Biochemist: The target is the bacterial FAD assembly factor SdhE: MNNLIKKLQYRSNHRGTKEMDLLIGGFATENLKKMTLEELKEFEILLNFTDKELSSWLVDNKKNNDLENFSISNKIKEFKLKF

The starting design is a 94-residue minibinder: MYDRVRAQVQNLGFKLIQMIRSGRASEAEIRRTQERIARRVARALALAESDEERDAVLYRARLIEEILEEYGQLGRARELRRLVRREVRRVARQ

Predicted starting complex, target first:
């Protein structure tokens, strides 16, 4: 469990753009320790999407049916809008 | 308390970037947001209890500066760095 969280935090902080590092890394920092094992596995799958796909979905607000299907998807979108 | 303040750095950083991307924020609004970021960075560093916690806050502050540089906002990146250093010194004297 702790090793999985460390791995996901590292991957979240090391994206292909600094804006994605800020958004995804920040989400990971604030949420990973609160996630269930199933949510962590979903997040791991989500992190396999490209920065272009994730940015299109989260920054440009374009629909992506694959990304919308995760139980954590609303948490990530709410994190972006929180402030 | 540390976690909450670190989260505020994160969220204010993203807000600042969106304000600049939109082109609709005034210079005063941008400056006020930079000042809020600096104060939260300094507060988070004062609350941090380990080098890992300090490094996490500093990494986020640096990342916000680098994003500003990527958007050609070199003056704003320098100003944010200056404000952070100022606030850290101010809190350290308390």
């Amino acid at each position: 469990m702790n090793n999985l969280i460390k791995k996901l935090q590292y991957r979240s902080n090391h994206r292909g753009t600094k804006e994605m590092d800020l958004l995804i890394g920040g989400f990971a920092t604030e949420n990973l320790k609160k996630m269930t094992l199933e949510e962590l596995k979903e997040f791991e799958i989500l992190l396999n999407f490209t920065d272009k796909e994730l940015s299109s979905w989260l920054v440009d607000n374009k629909k992506n049916n694959d990304l919308e299907n995760f139980s954590i998807s609303n948490k990530i979108k709410e994190f972006k809008l929180k402030f | 308390m540390y976690d909450r303040v670190r989260a505020q750095v994160q969220n204010l950083g993203f807000k600042l970037i969106q304000m600049i991307r939109s082109g609709r924020a005034s210079e005063a609004e941008i400056r006020r947001t930079q000042e809020r970021i600096a104060r939260r960075v300094a507060r988070a560093l004062a609350l941090a209890e380990s080098d890992e916690e300090r490094d996490a806050v500093l990494y986020r502050a640096r990342l916000i500066e680098e994003i500003l540089e990527e958007y050609g906002q070199l003056g704003r990146a320098r100003e944010l760095r200056r404000l952070v250093r100022r606030e850290v010194r101010r809190v350290a004297r308390q």

How does it sit?

Structural biologist: Every structure and outcome here is computed, not measured, with effects judged by comparing predicted interfaces. The binder lays two helices against a largely helical site. Helix 1 reaches target residues including L23, G26, T29, E30 and F83, while helix 3 covers the target's K18, E19, D21 and L22. This design is the parent sequence until a swap improves on it.

Biochemist: What does E66→D do in helix 3?

Structural biologist: Predicted affinity is about the same, so the parent stays. Aspartate is one carbon shorter than glutamate, but keeps both the packing and the salt bridge with target K18.

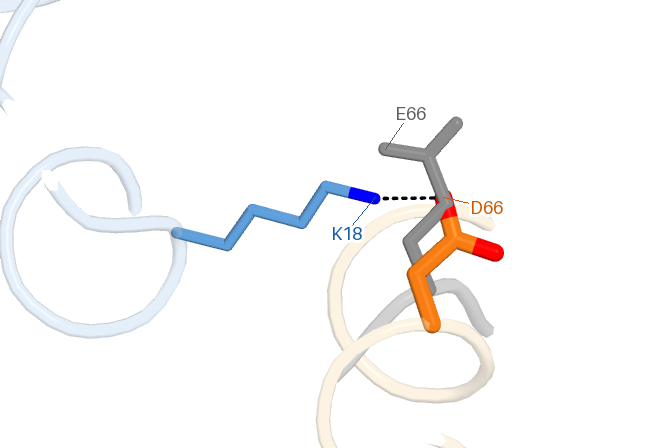
E66→D beside target K18, with the old side chain gray, the new one orange and the target blue. Each close-up shows one of several predicted models, with close polar atoms joined by dashes; only those that persist from model to model count as bonds in the text.

Biochemist: And L63→F?

Structural biologist: That is a predicted loss. Leucine nestles against target K18, D21 and L22, whereas the phenylalanine design cannot be placed reliably. The ring may be too bulky.

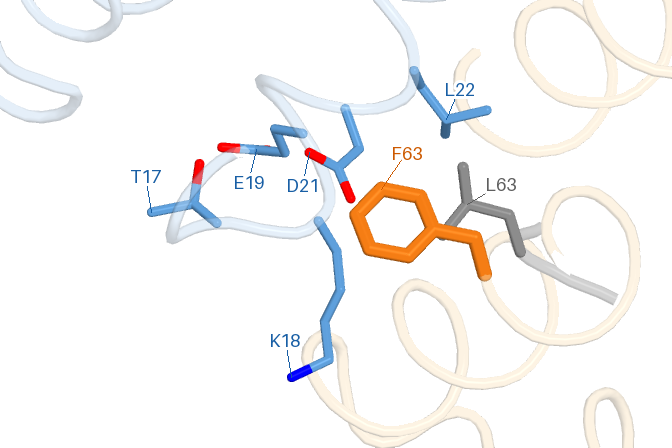
L63→F with target T17, K18, E19, D21 and L22.

Biochemist: What about something smaller, L63→T?

Structural biologist: Predicted affinity falls again, and the binding mode is uncertain. Short, polar threonine probably cannot reproduce leucine's packing on those three target residues.

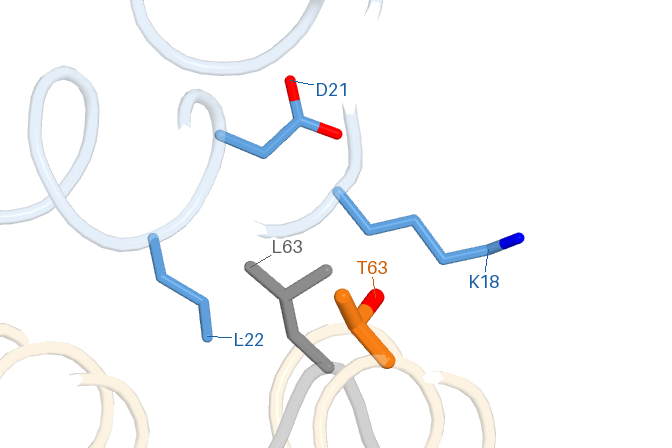
L63→T with target K18, D21 and L22.

Biochemist: One turn along, how does I67→Y fare?

Structural biologist: It is predicted to be damaging. Isoleucine rests on target K18, E19 and L22, and with tyrosine no convincing complex emerges, perhaps because room is limited here too.

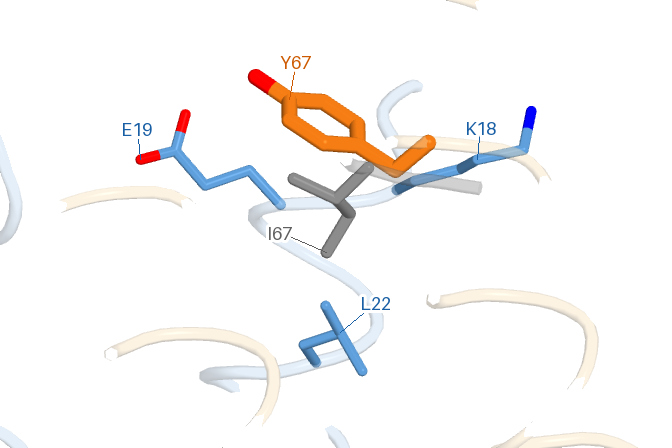
I67→Y with target K18, E19 and L22.

Biochemist: And E70→I?

Structural biologist: A predicted loss. Glutamate lies against target K18, while the isoleucine design has no dependable placement. An acid near that positive lysine may matter.

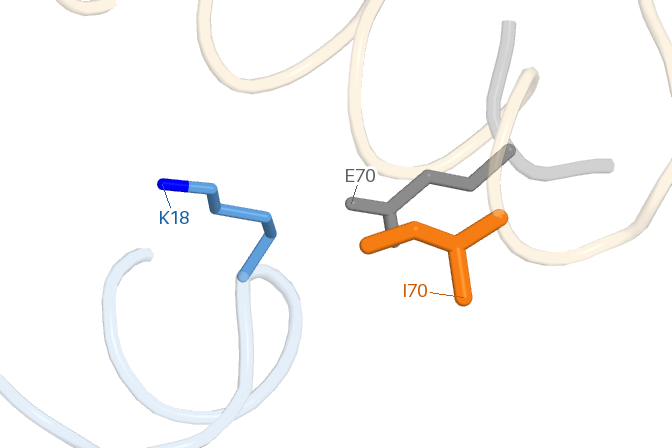
E70→I beside target K18.

Biochemist: Over in helix 1, what about F14→L?

Structural biologist: It is predicted to be tolerated, with no real gain, so F14 stays. Phenylalanine contacts target L23 and K80; leucine meets L22, L23, F79 and F83 as the binder shifts. Binder Q18 now touches target F83, but the binder's R6 and A7 lose target E30, and its L63 loses target D21. These changes may cancel out.

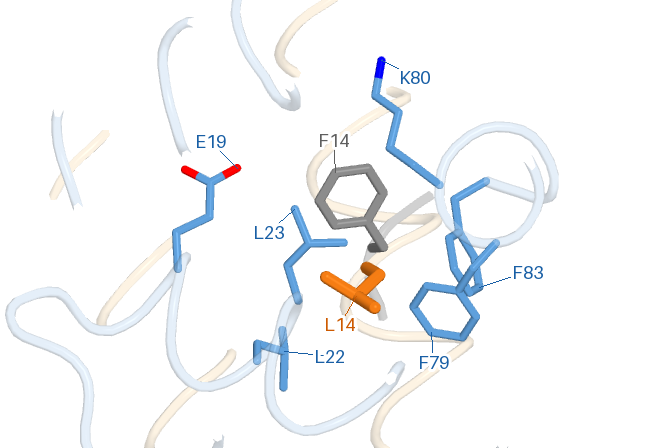
F14→L with target E19, L22, L23, F79, K80 and F83.

Biochemist: What if E66→G removes that side chain altogether?

Structural biologist: Predicted affinity holds steady, and the parent stands. The salt bridge and most of the packing with target K18 vanish, while binder F14 picks up target F83. That bridge appears dispensable.

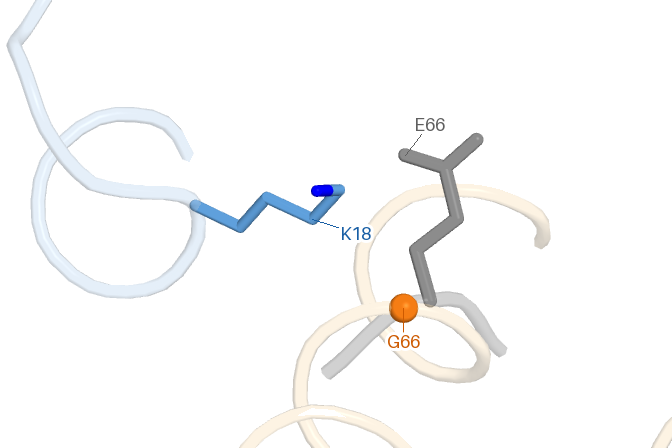
E66→G beside target K18.

Biochemist: What happens with R60→K in helix 3?

Structural biologist: Predicted affinity rises, and this design becomes the parent sequence. Arginine hydrogen-bonds to target T29. Lysine instead forms a salt bridge with target D21 and hydrogen-bonds to both the side chain and backbone of target N13, so its compact charged tip may suit that polar spot.

The binder's R6 and A7 now engage target T29, and its Q10 bonds to target N13. In exchange, binder R6 loses its bridge to target E30, and binder L63 leaves target L22.

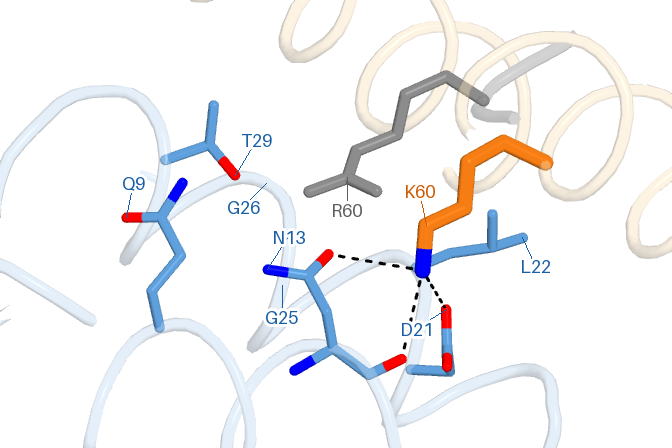
R60→K with target Q9, N13, D21, L22, G25, G26 and T29.

Biochemist: With K60 in place, what does I67→T do?

Structural biologist: It brings a large predicted loss. Isoleucine packs against target K18 and E19, but the threonine design finds no clear arrangement. Both residues branch near the backbone, so the lost carbon and added hydroxyl are the likely trouble.

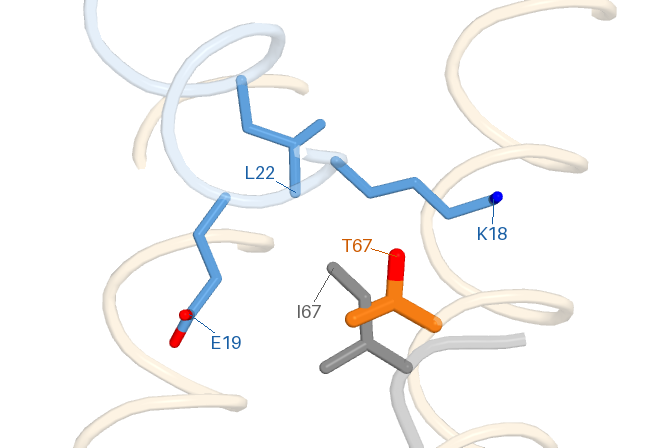
I67→T with target K18, E19 and L22.

Biochemist: And E70→V?

Structural biologist: Predicted affinity falls sharply. In this parent, glutamate makes a salt bridge with target K18. Valine cannot, and the modelled complex becomes unreliable, again suggesting that the charge matters.

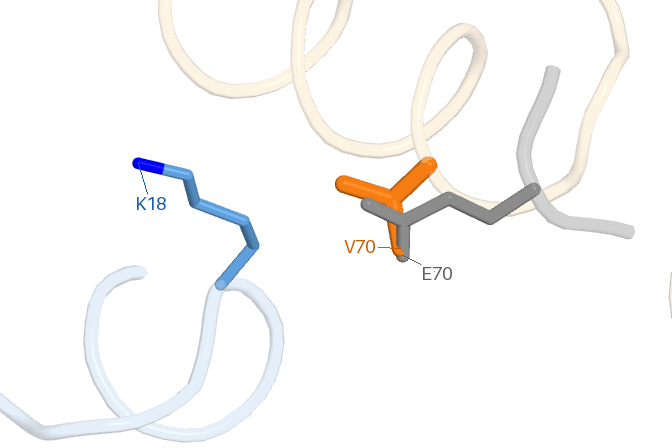
E70→V beside target K18.

Biochemist: How about a big aromatic, E66→W?

Structural biologist: The prediction is essentially unchanged, so the swap is not kept. Tryptophan leans on target K18 as glutamate does. Some packing is added elsewhere, including binder L12 against target F83, while binder Q10 loses its hydrogen bond to the backbone of target D21.

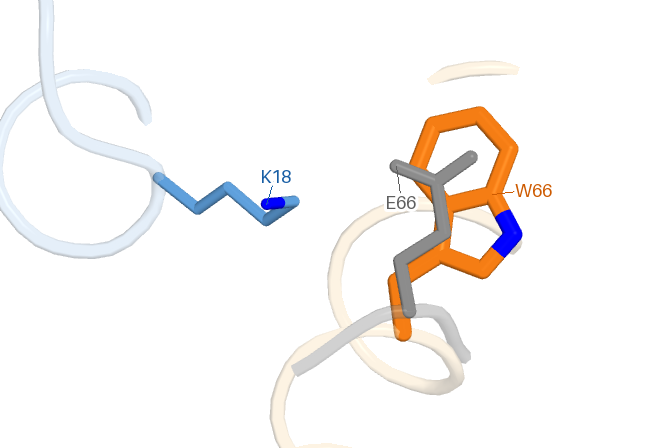
E66→W beside target K18.

Biochemist: What does an acid do in I67→D?

Structural biologist: It is predicted to be very damaging, leaving no trustworthy pose. Aspartate might seem a partner for target K18, but it removes isoleucine's nonpolar surface and would put a negative charge near target E19.

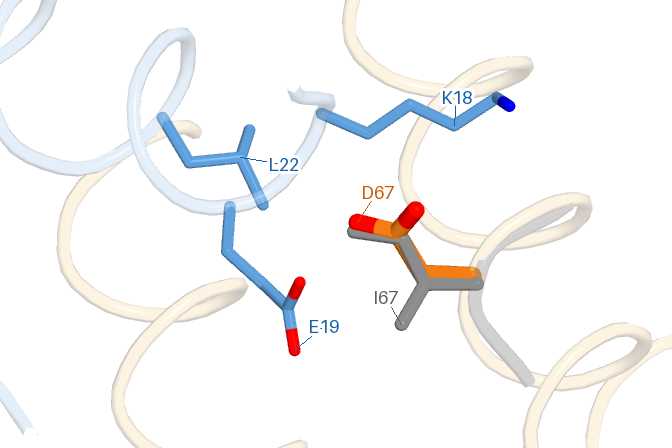
I67→D laid onto the parent's pose, with target K18, E19 and L22.

Biochemist: And L63→Q?

Structural biologist: Predicted affinity falls. Leucine contacts target K18 and D21, while the glutamine design's placement is unresolved. Taken with phenylalanine and threonine, this suggests the position needs both leucine's shape and its nonpolar character.

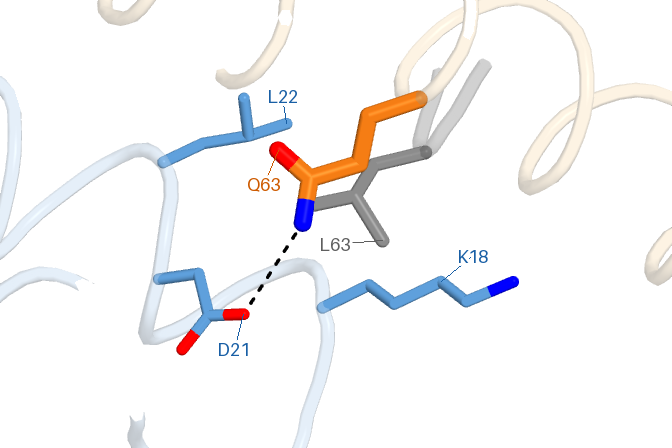
L63→Q with target K18, D21 and L22.

Biochemist: What about the isomer swap I67→L?

Structural biologist: A predicted gain, so L67 joins K60 in the parent sequence. Both isomers sit against target K18 and E19, so the contacts do not explain the difference. Leucine's greater preference for helices may contribute.

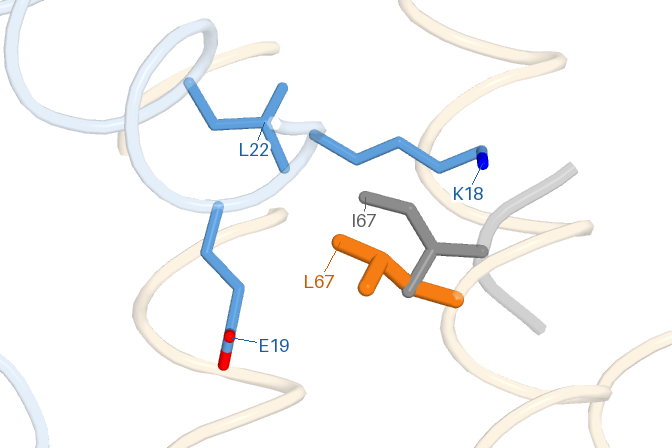
I67→L with target K18, E19 and L22.

Biochemist: How does E70→D compare with that parent?

Structural biologist: It is predicted to be tolerated but no better, and E70 remains. Aspartate keeps the salt bridge to target K18, although binder E66 loses its own. Set beside isoleucine and valine, this suggests charge matters more than length at position 70.

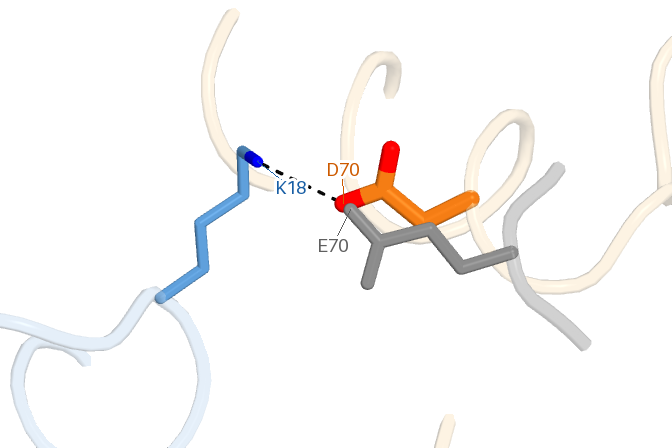
E70→D beside target K18.

Biochemist: Back in helix 1, what does N11→G do?

Structural biologist: It is predicted to be strongly advantageous, and G11 is carried forward. Asparagine hydrogen-bonds to target E30 and presses against F79 and F83, whereas glycine only grazes those rings. Meanwhile, binder D3 gains packing with target T29 and a salt bridge with target K33, and binder R6 hydrogen-bonds to target N13. Glycine usually destabilizes a helix, but losing the side chain may let this one settle better against the target.

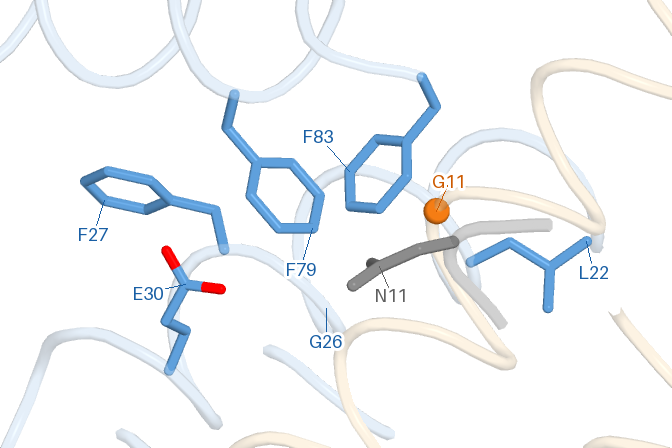
N11→G with target L22, G26, F27, E30, F79 and F83.

Biochemist: And Y71→H in helix 3?

Structural biologist: Predicted affinity hardly moves, so Y71 stays. Tyrosine hydrogen-bonds to target E19, while histidine makes no consistent contact, implying that this bond adds little.

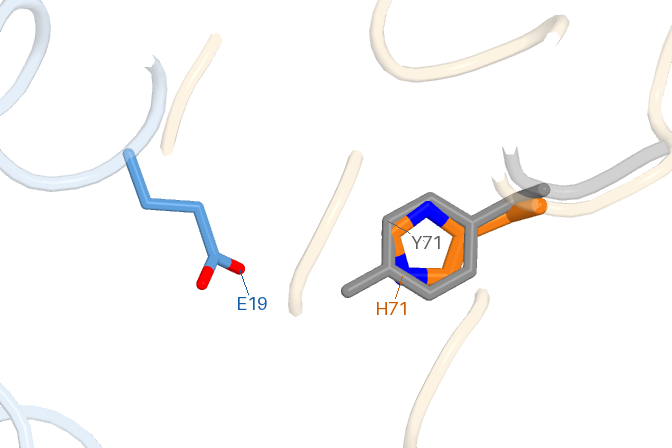
Y71→H beside target E19.

Biochemist: What about Q10→L in helix 1?

Structural biologist: That is a large predicted loss. Glutamine hydrogen-bonds to target N13 and the backbone of D21 while touching L22 and G26. Leucine keeps that packing and adds target G25, but can form neither bond. Binder L63 regains target L22, yet the binder's D3, R6 and A7 lose contacts with target T29, N13 and G26, respectively. The amide probably anchors this stretch of helix.

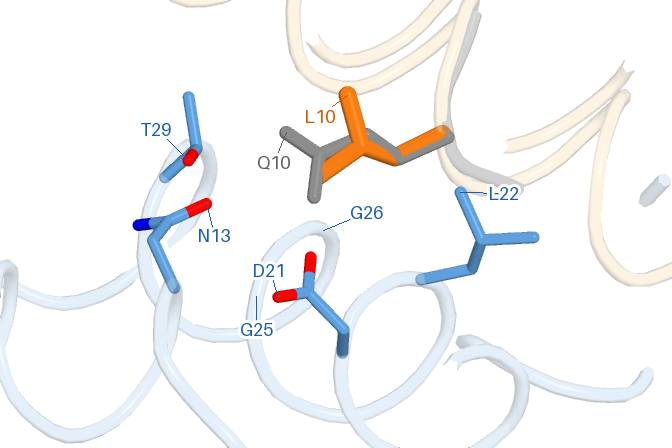
Q10→L with target N13, D21, L22, G25, G26 and T29.

Biochemist: Which design comes out best overall?

Structural biologist: The one carrying R60→K, I67→L and N11→G, with predicted affinity far above the start: MYDRVRAQVQGLGFKLIQMIRSGRASEAEIRRTQERIARRVARALALAESDEERDAVLYKARLIEELLEEYGQLGRARELRRLVRREVRRVARQ

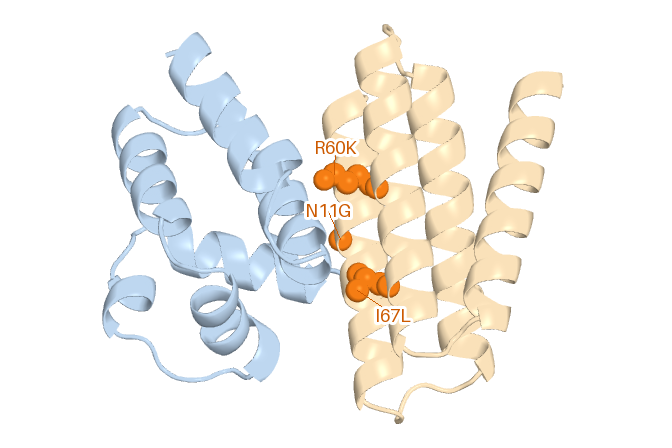
The final complex, with the target pale blue, the binder pale orange and side chains that differ from the start as orange spheres.

Biochemist: So what does this target want from a binder?

Structural biologist: The predictions favor glutamine at binder position 10 and lysine at 60, forming a polar network with target N13 and D21. They favor glycine over asparagine at 11, facing target F79 and F83. Along helix 3, they prefer leucines at 63 and 67, against target K18 and its neighbors, and an acid at 70 to pair with that lysine.

Binder position 66 is permissive, while 14 accepts leucine and 71 accepts histidine. The swaps to avoid, on these predictions, are aromatic or polar residues at 63 and 67, nonpolar replacements for the acid at 70, and trading the hydrogen bonds at 10 for extra packing.